# Notebook: a nanobody against a Tm-1-like ATP-binding domain-containing protein

The target is a Tm-1-like ATP-binding domain-containing protein from Bacillota.

Target sequence: MKTVAIAGPFDTKGTEYLYAKELIESLELNAYTIHTGVSKSTFKPDISNEEVVKAAGRSMKVLAQEKNLELTTEVLSKGMENLIPKLYEEGKFNGIIFSSILLAVV

Starting nanobody: EVQLVESGGGLVQPGGSLRLSCAASGFTSSFYSTAWFRQAPGKEREGVSGILGNKVFIYYADSVKGRFTISSDNAKNTVYLQMNSLRPEDTAVYYCARGDILMLDGRLLPLNVYWGKGTLVTVSS

In silico complex, binder last:
């Protein structure tokens, strides 16, 4: 059974990403969920935003104290660039999708 | 209005190079995936290269690894495909796609994407 990673902000788009996870599972695939938003996820991810920022050498506790959304977003982006290819190399997932439609649903 | 415009195709000799451009407009999402697909006569359209998740994951088909390089200029909303050491087998219409693109088992699967009109690349002596 193949595993598909989905990455995105599970805080502001939690309902949409949970739907995507369930859809992936309905296709007899495993979903591997990576939370990349700045706030607490609305469902339990496989990889937390704390793990994402840690991959960039930072801490969510410190970033939250600084209250700098621009910096936190940059750190999350760098963390994803470092972490996601590594997880793929480690065999944690066989496929990946970044959904622009899920992020743009109005 | 959403629009993707490819350019840079042409006729080139084996061993030559071309640079394709995909200029995007009208997209409001900041979390885009953009990829190049190609279709040779009598063949199915296949994934060539992609930038998934704003440079988070870079994909190359095995047949083009080491010869093709994908890059982006986000300020210009443009994705490039540098094609070096071109072979006759690279002859195809190249299409840019942007939207929901799944990479699974080393293949690109366009699920819900906008397409450009394509640009022809011909590699012949």
């Amino acid at each position: 059974m193949k595993t598909v990673a989905i990455a995105g902000p599970f805080d502001t788009k939690g309902t949409e990403y949970l739907y995507a996870k369930e859809l992936i599972e309905s296709l007899e695939l495993n979903a591997y969920t990576i939370h990349t938003g700045v706030s607490k996820s609305t469902f339990k991810p496989d990889i937390s935003n704390e793990e994402v920022v840690k991959a960039a050498g930072r801490s969510m506790k410190v970033l939250a104290q600084e209250k700098n959304l621009e910096l936190t977003t940059e750190v999350l982006s760098k963390g994803m660039e470092n972490l996601i290819p590594k997880l793929y190399e480690e065999g944690k997932f066989n496929g990946i999708i970044f959904s622009s439609i899920l992020l743009a649903v109005v | 209005e959403v629009q993707l415009v490819e350019s840079g195709g042409g006729l080139v000799q084996p061993g030559g190079s071309l640079r394709l451009s995909c200029a995007a407009s009208g997209f409001t999402s900041s979390f885009y995936s953009t990829a190049w697909f190609r279709q040779a006569p009598g063949k199915e359209r296949e994934g060539v290269s992609g930038i998934l998740g704003n440079k988070v994951f870079i994909y190359y088909a095995d047949s083009v690894k080491g010869r093709f390089t994908i890059s982006s200029d986000n300020a210009k909303n443009t994705v490039y495909l540098q094609m070096n050491s071109l072979r006759p087998e690279d002859t195809a219409v190249y299409y840019c796609a942007r939207g929901d693109i799944l990479m699974l088992d080393g293949r690109l699967l366009p699920l819900n994407v906008y397409w450009g009109k394509g640009t022809l690349v011909t590699v012949s002596s």

Every structure here is a computed model, and every verdict on binding is a prediction drawn from how good the modelled interface looks, not a measurement. Residues are numbered sequentially along each chain, not by an antibody scheme.

## D100E + L102F

Both swaps fell in CDR3 of the starting nanobody. The binder's D100 used its side chain to hydrogen-bond with S99 and S100 in a target loop, including the backbone of S100. The binder's L102 sat against V4 and I97, two nonpolar strand residues of the target.

The design was predicted to bind more weakly, so the starting nanobody stayed as the working design. In the model, E100 kept those hydrogen bonds and also reached the target's I101, while F102 spread over V4, G95, I96 and I97. Contacts were gained rather than lost, so they don't explain the result, and the pair doesn't show which swap was at fault.

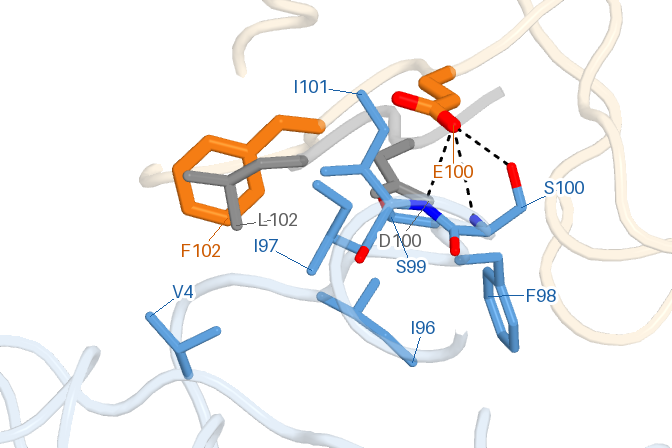
Close-up of D100E and L102F near target residues V4, I97, S99 and S100, with the old side chains in gray, the new ones in orange and the target's residues in blue. Dashes in these pictures mark polar contacts in a single prediction; the text counts only contacts that most of the models share.

## S29F + L104F

One swap was in CDR1 and one in CDR3. The binder's S29 only skimmed the target's S100 and L103. Its L104 lay against N94 and G95, where a target loop meets a strand.

Predicted binding was improved, and both swaps were carried forward. F104 now covered the target's K2, V4 and G95, whereas F29 found no steady partner on the target. Elsewhere, the binder's F31 gained contact with M80, and D100 lost its hydrogen bond to the backbone of S100. A larger aromatic side chain at 104 probably buries more nonpolar surface around V4, but the two swaps were never tested apart.

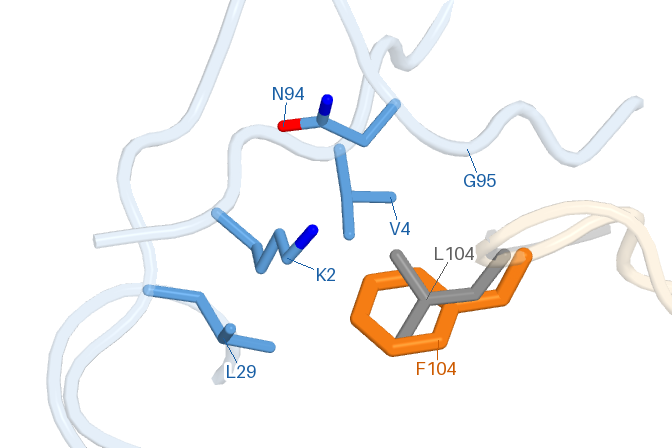
Close-up of L104F beside target residues K2, V4, N94 and G95.

## L52D

L52, in CDR2, rested against the target's F98, an aromatic strand residue.

With aspartate there, the design was predicted to bind far more weakly, and the working design was unchanged. The model could no longer place residue 52 with any confidence. The likely reason is charge: aspartate gains little beside a nonpolar ring and pays a cost for leaving water.

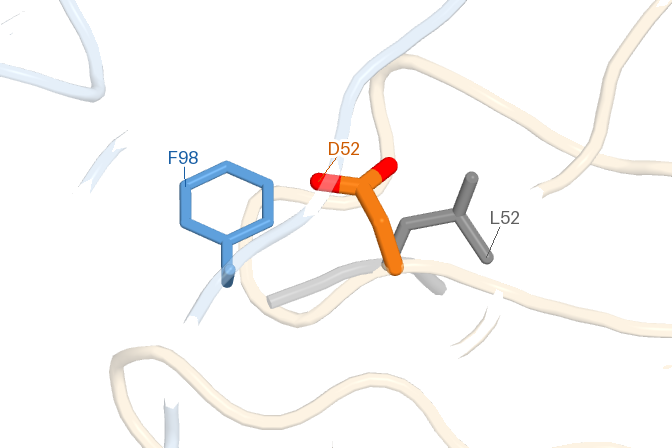
Close-up of L52D facing target residue F98.

## F31L + L52I

Here the binder's F31 (CDR1), which lay against the target's M80, became leucine, and L52 (CDR2), still against F98, became isoleucine.

By the model, this design was much less likely to bind, and neither swap was kept. I52 held on to F98, but L31 merely grazed F98 and S100 and no longer met M80. The binder's F57 also lost its contact with F98. Leucine is smaller than phenylalanine and has no ring, which may be why the M80 contact went, though the pairing leaves the blame unsettled.

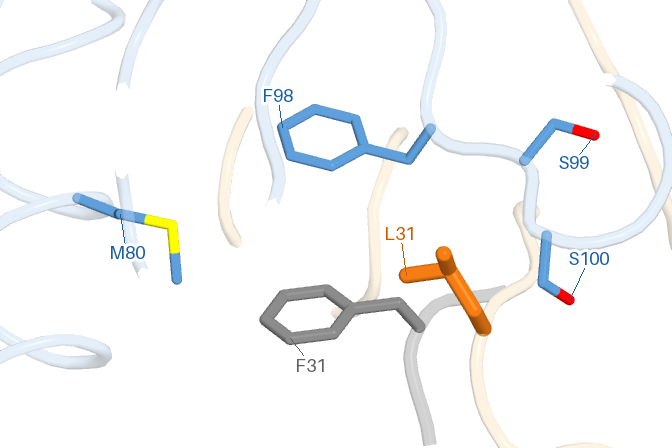
Close-up of F31L near target residues M80, F98, S99 and S100.

## D100T + N112M

Both positions are in CDR3. In the working design, D100 hydrogen-bonded to the target's S99 and touched I101, while N112 just brushed I101.

The swaps were predicted to diminish binding, and the working design stood. T100 kept the hydrogen bond to S99 and touched I97, S99 and I101, and M112 settled against I101. On contacts alone this looks no poorer than before, so the contacts don't account for the drop. The loss of the negative charge at 100 is one possibility, but N112M came with it.

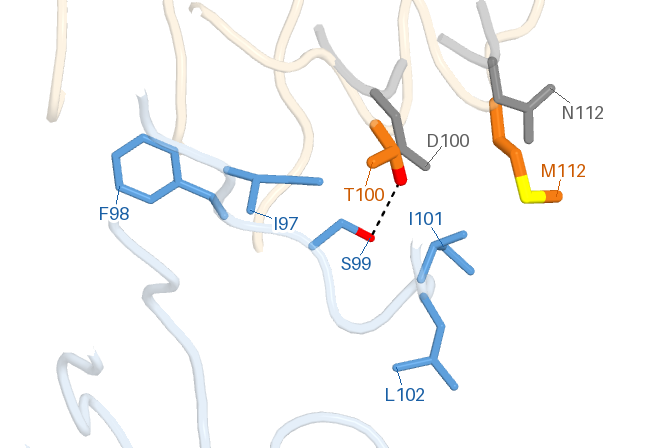
Close-up of D100T and N112M near target residues I97, S99 and I101.

## D105G + N112H

The binder's D105, in CDR3, formed a salt bridge with the target's K2 and a backbone-to-backbone hydrogen bond with N94. N112 again only brushed I101.

Predicted binding was sharply reduced, and the working design did not change. G105 kept neither link and simply passed close to N94; H112 came near the target's L102 without settling there. Glycine has no side chain, so it cannot pair with a lysine's charge, and that is the likeliest cause. The histidine's share is unknown.

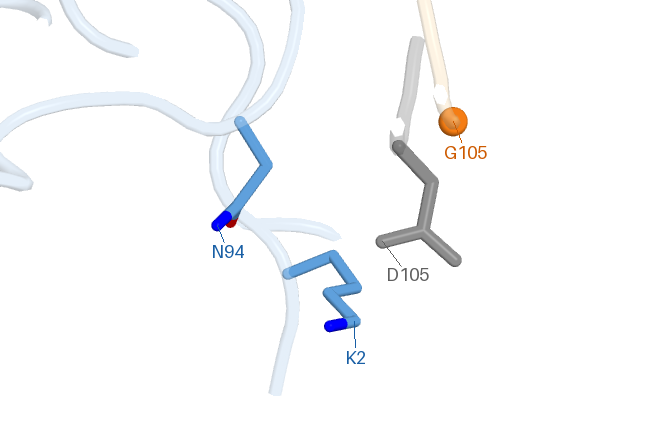
Close-up of D105G near target residues K2 and N94.

## S33W

S33, in CDR1, did no more than graze the target's F98.

Tryptophan here was predicted to bind far more weakly, and it was not kept. W33 made only glancing contact with I96 and F98, and the whole binder shifted in the model. The binder's V56 and F57 both lost F98, and D100 lost I101, while F31 gained F98 and V56 gained E81. A side chain this large probably doesn't fit where a serine had been.

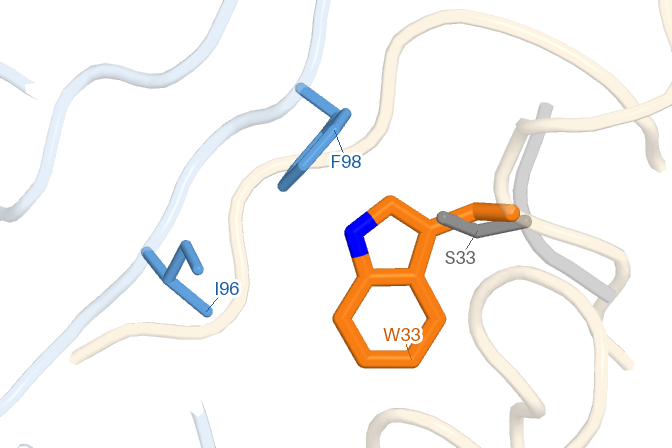
Close-up of S33W near target residues I96 and F98.

## S33L + F57W

S33 was swapped again, this time for leucine, together with F57 in CDR2. F57 lay among the target's Y88, I96 and F98.

The model made this design far less likely to bind, and the working design carried on as it was. W57 kept Y88 and I96 and added F93 and G95, but lost F98. L33 only grazed F98 and S100. The binder shifted again, costing V56 its contacts with M80 and F98. Both new side chains are bulkier, which may have forced the move, but their effects can't be told apart.

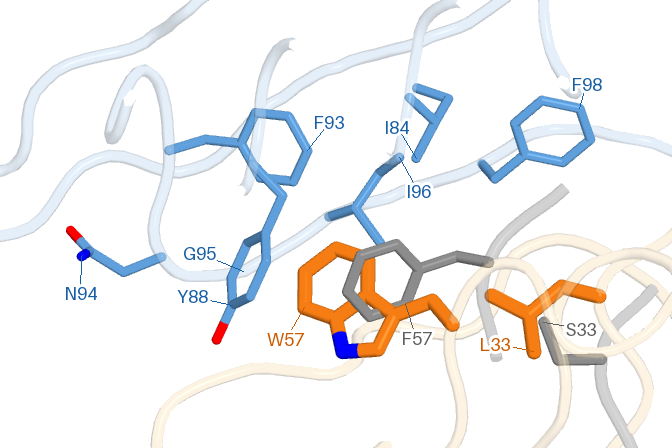
Close-up of F57W and S33L near target residues Y88, F93, I96 and F98.

## G53W

G53, in CDR2, has no side chain and merely skirted the target's F98.

This single swap was predicted to boost binding, and it joined S29F and L104F in the working design. W53 lay against the target's A7, I96, F98 and L102, and its side chain hydrogen-bonded to the backbone of S99. The binder shifted to a new position: F31 traded M80 for L103, V56 traded F98 for E81, and F57 lost I96. The likely gain is a broad aromatic surface, with one polar group, where glycine had offered almost nothing.

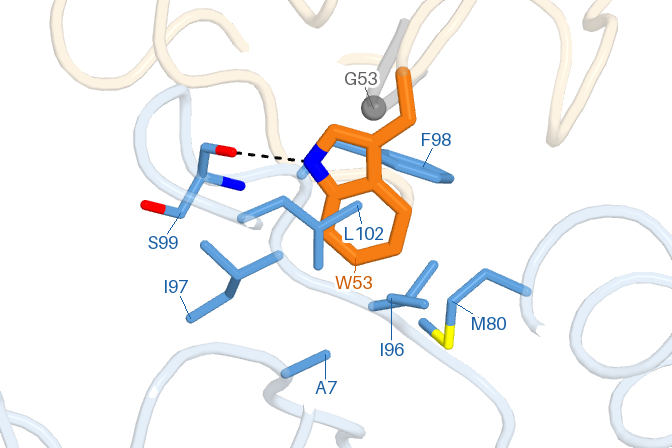
Close-up of G53W among target residues A7, I96, F98, S99 and L102.

## L102W

The binder's L102, in CDR3, now rested against the target's I97.

Tryptophan was predicted to bind far more weakly, and leucine stayed. W102 still met I97, but the binder's W53 lost its contact with the target's own L102. Since the direct contact survived, the contacts explain little. Size is a reasonable suspicion, because the wider phenylalanine had also been part of a weaker design.

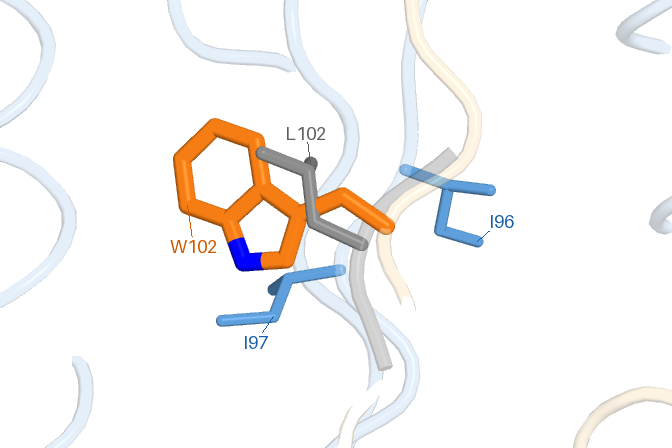
Close-up of L102W near target residues I96 and I97.

## D105Y

D105 still held its salt bridge to the target's K2 and its backbone hydrogen bond with N94.

With tyrosine, predicted binding was greatly reduced, and the aspartate was retained. Y105 lay against K2 and N94 and kept the backbone hydrogen bond, so what vanished was the salt bridge. Tyrosine is neutral, and the likely lesson is that touching K2 is no substitute for balancing its charge.

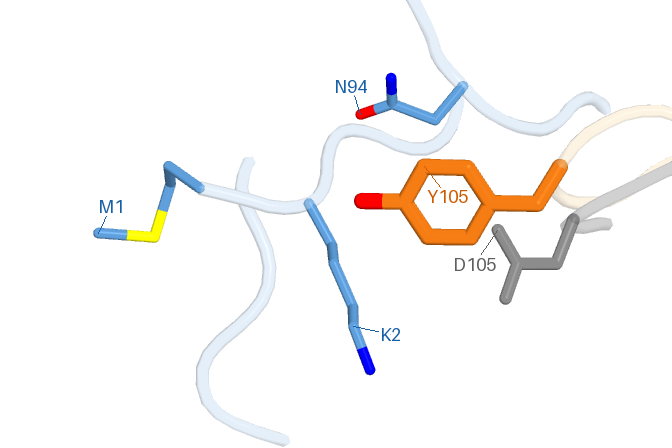
Close-up of D105Y near target residues K2 and N94.

## V56S + D100Q

V56, in CDR2, sat against M80, E81 and I84 on a target helix. D100 touched S99 and hydrogen-bonded with S100, including its backbone.

Together the swaps were predicted to bind far more weakly, and neither was adopted. The model gave no trustworthy placement for S56 or Q100. Serine offers less nonpolar surface than valine, and glutamine lacks aspartate's charge; either could matter, and this design can't say which did.

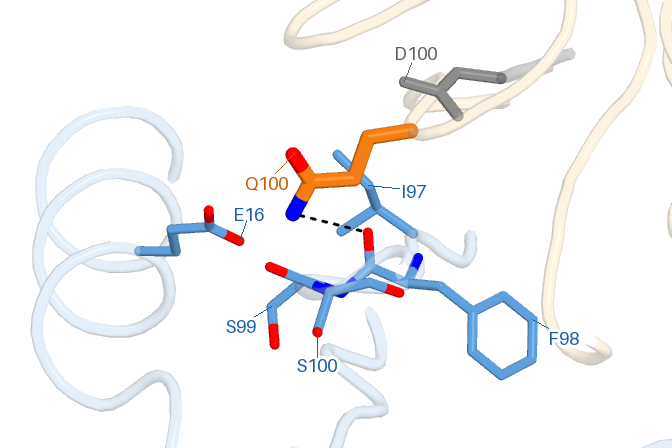
Close-up of D100Q near target residues F98, S99 and S100.

## F57V + G99D

F57 in CDR2 now touched the target's Y88 and F98, and G99 in CDR3 passed close to F98 and S100.

This design was much less likely to bind, by the model, and the working design remained in place. Neither new residue could be positioned reliably. Valine has no ring to set against Y88 and F98, and aspartate brings a charge close to F98. Both are plausible causes, and they were not separated.

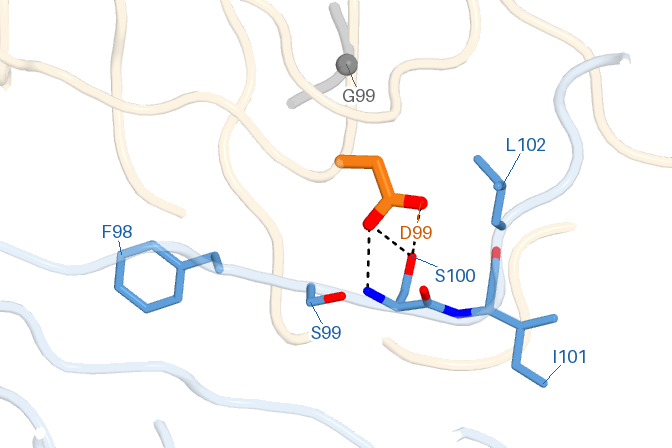
Close-up of G99D near target residues F98, S99 and S100.

## S33A

S33 came up once more, alone, still only grazing the target's F98.

Even this small change was predicted to weaken binding greatly, and serine stayed. A33 had no dependable placement. Alanine differs from serine chiefly in lacking the hydroxyl, so that group may matter, perhaps within the nanobody itself. The contacts with the target don't show how.

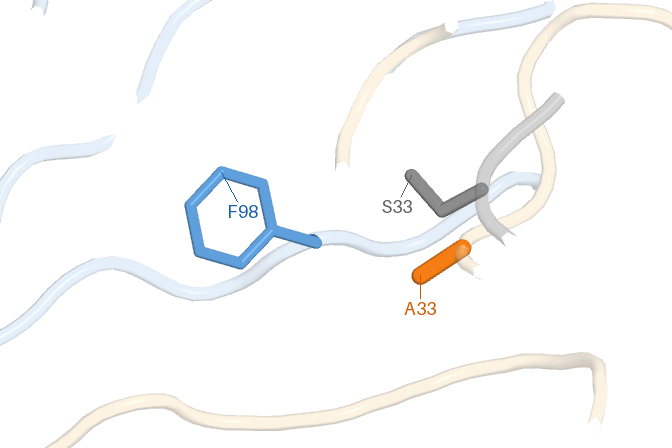
Close-up of S33A near target residue F98.

## D100L

D100 touched S99 and hydrogen-bonded with S100, including its backbone. This time it was swapped alone, for leucine.

The design was predicted to bind far more weakly, and the aspartate was kept. L100 still touched S99, but the hydrogen bonds to S100 were gone and the binder shifted. W53 lost F98 and its hydrogen bond to S99, and F31 lost L103; new contacts from S33 to F98 and S99 did not make up for this. Leucine cannot hydrogen-bond through its side chain, which is the probable reason.

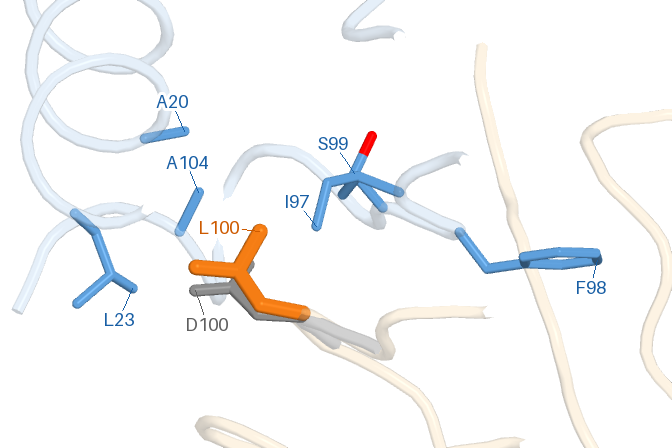
Close-up of D100L near target residues I97, F98 and S99, with the old binder laid onto the new pose.

## D100E + I101Y

Glutamate returned at 100, now beside a swap at the binder's I101. D100 had its hydrogen bonds with S100, and I101 made a backbone-to-backbone hydrogen bond with the target's F98.

This pair was predicted to bind more tightly, and both swaps were carried forward. E100 kept the hydrogen bonds to S100 and touched both S99 and S100. Y101 kept the backbone link and laid its side chain against F98, although the binder's L102 lost I97. Aromatic contact with F98 is a likely source of the gain, but the two swaps weren't tested singly.

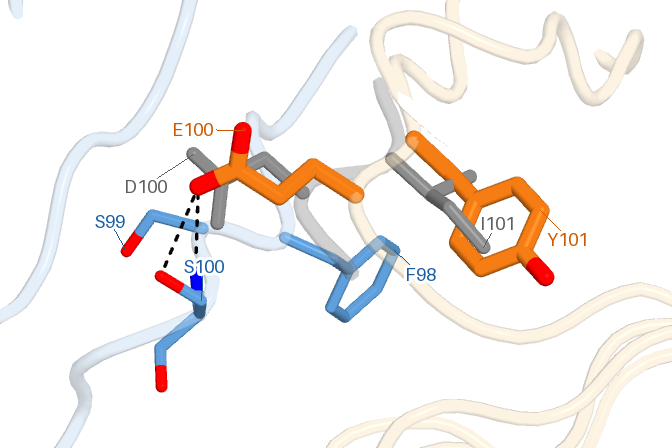
Close-up of D100E and I101Y near target residues F98, S99 and S100.

## F31K

F31, in CDR1, lay against the target's L102 and L103.

Lysine was predicted to bind far more weakly, and phenylalanine stayed. K31 just grazed L103, and the binder's K55 lost its contact with E81. W53 gained M80 and E100 gained a hydrogen bond to S99, without rescuing the design. A charged side chain probably suits two leucines poorly.

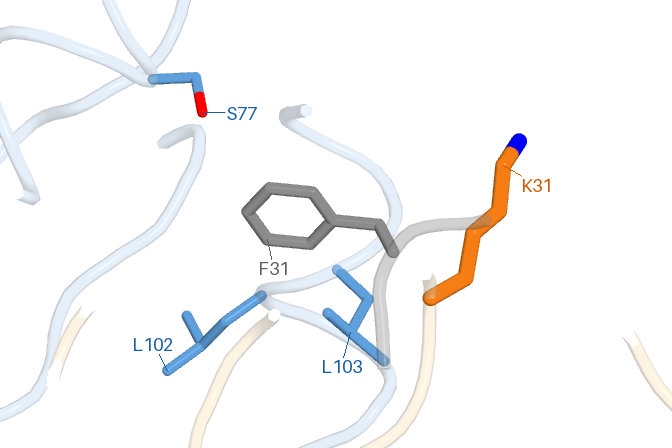
Close-up of F31K near target residues S77, L102 and L103.

## The final design

The best design carries S29F, G53W, D100E, I101Y and L104F, and is predicted to bind far more tightly than the starting nanobody.

Final nanobody: EVQLVESGGGLVQPGGSLRLSCAASGFTFSFYSTAWFRQAPGKEREGVSGILWNKVFIYYADSVKGRFTISSDNAKNTVYLQMNSLRPEDTAVYYCARGEYLMFDGRLLPLNVYWGKGTLVTVSS

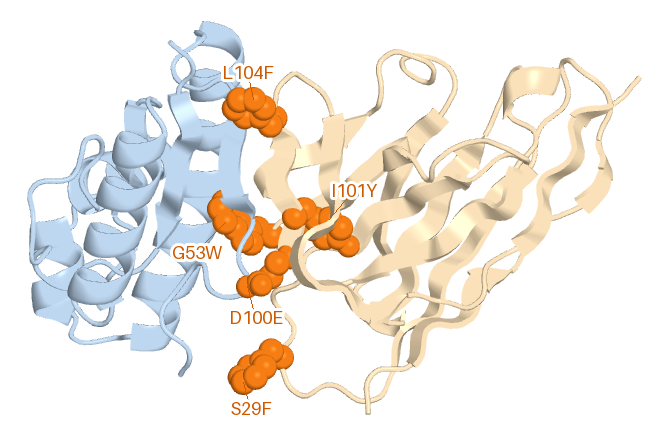
The whole final complex, with the target in pale blue, the binder in pale orange, and the side chains that differ from the start shown as orange spheres.

## What this target wants from a binder

The predictions favor a nonpolar, largely aromatic surface around the target's F98, edged by acidic side chains. At binder position 53, tryptophan has the clearest support, since it was tested alone. Position 52 favors leucine: aspartate was strongly disfavored, while isoleucine was tried only alongside F31L. Position 31 favors phenylalanine facing the target's L102 and L103, and lysine there is best avoided. Phenylalanine at 57 and valine at 56 also look worth keeping, though their replacements were always paired with other swaps.

In CDR3, an acid at 100 suits the S99 and S100 loop. Leucine failed there alone, and the neutral threonine and glutamine failed in pairs. Glutamate appeared in one weaker and one stronger design, so its own effect is open. Aspartate at 105 should stay to answer the charge of K2. Leucine at 102 is favored over tryptophan, and probably over phenylalanine. Tyrosine at 101 and phenylalanine at 104 look helpful, but each arrived with a partner.

Serine at 33 should be left alone: every replacement tried was strongly disfavored, even though it hardly meets the target. That is a useful caution, because a residue's visible contacts don't always reveal how much the predictions depend on it.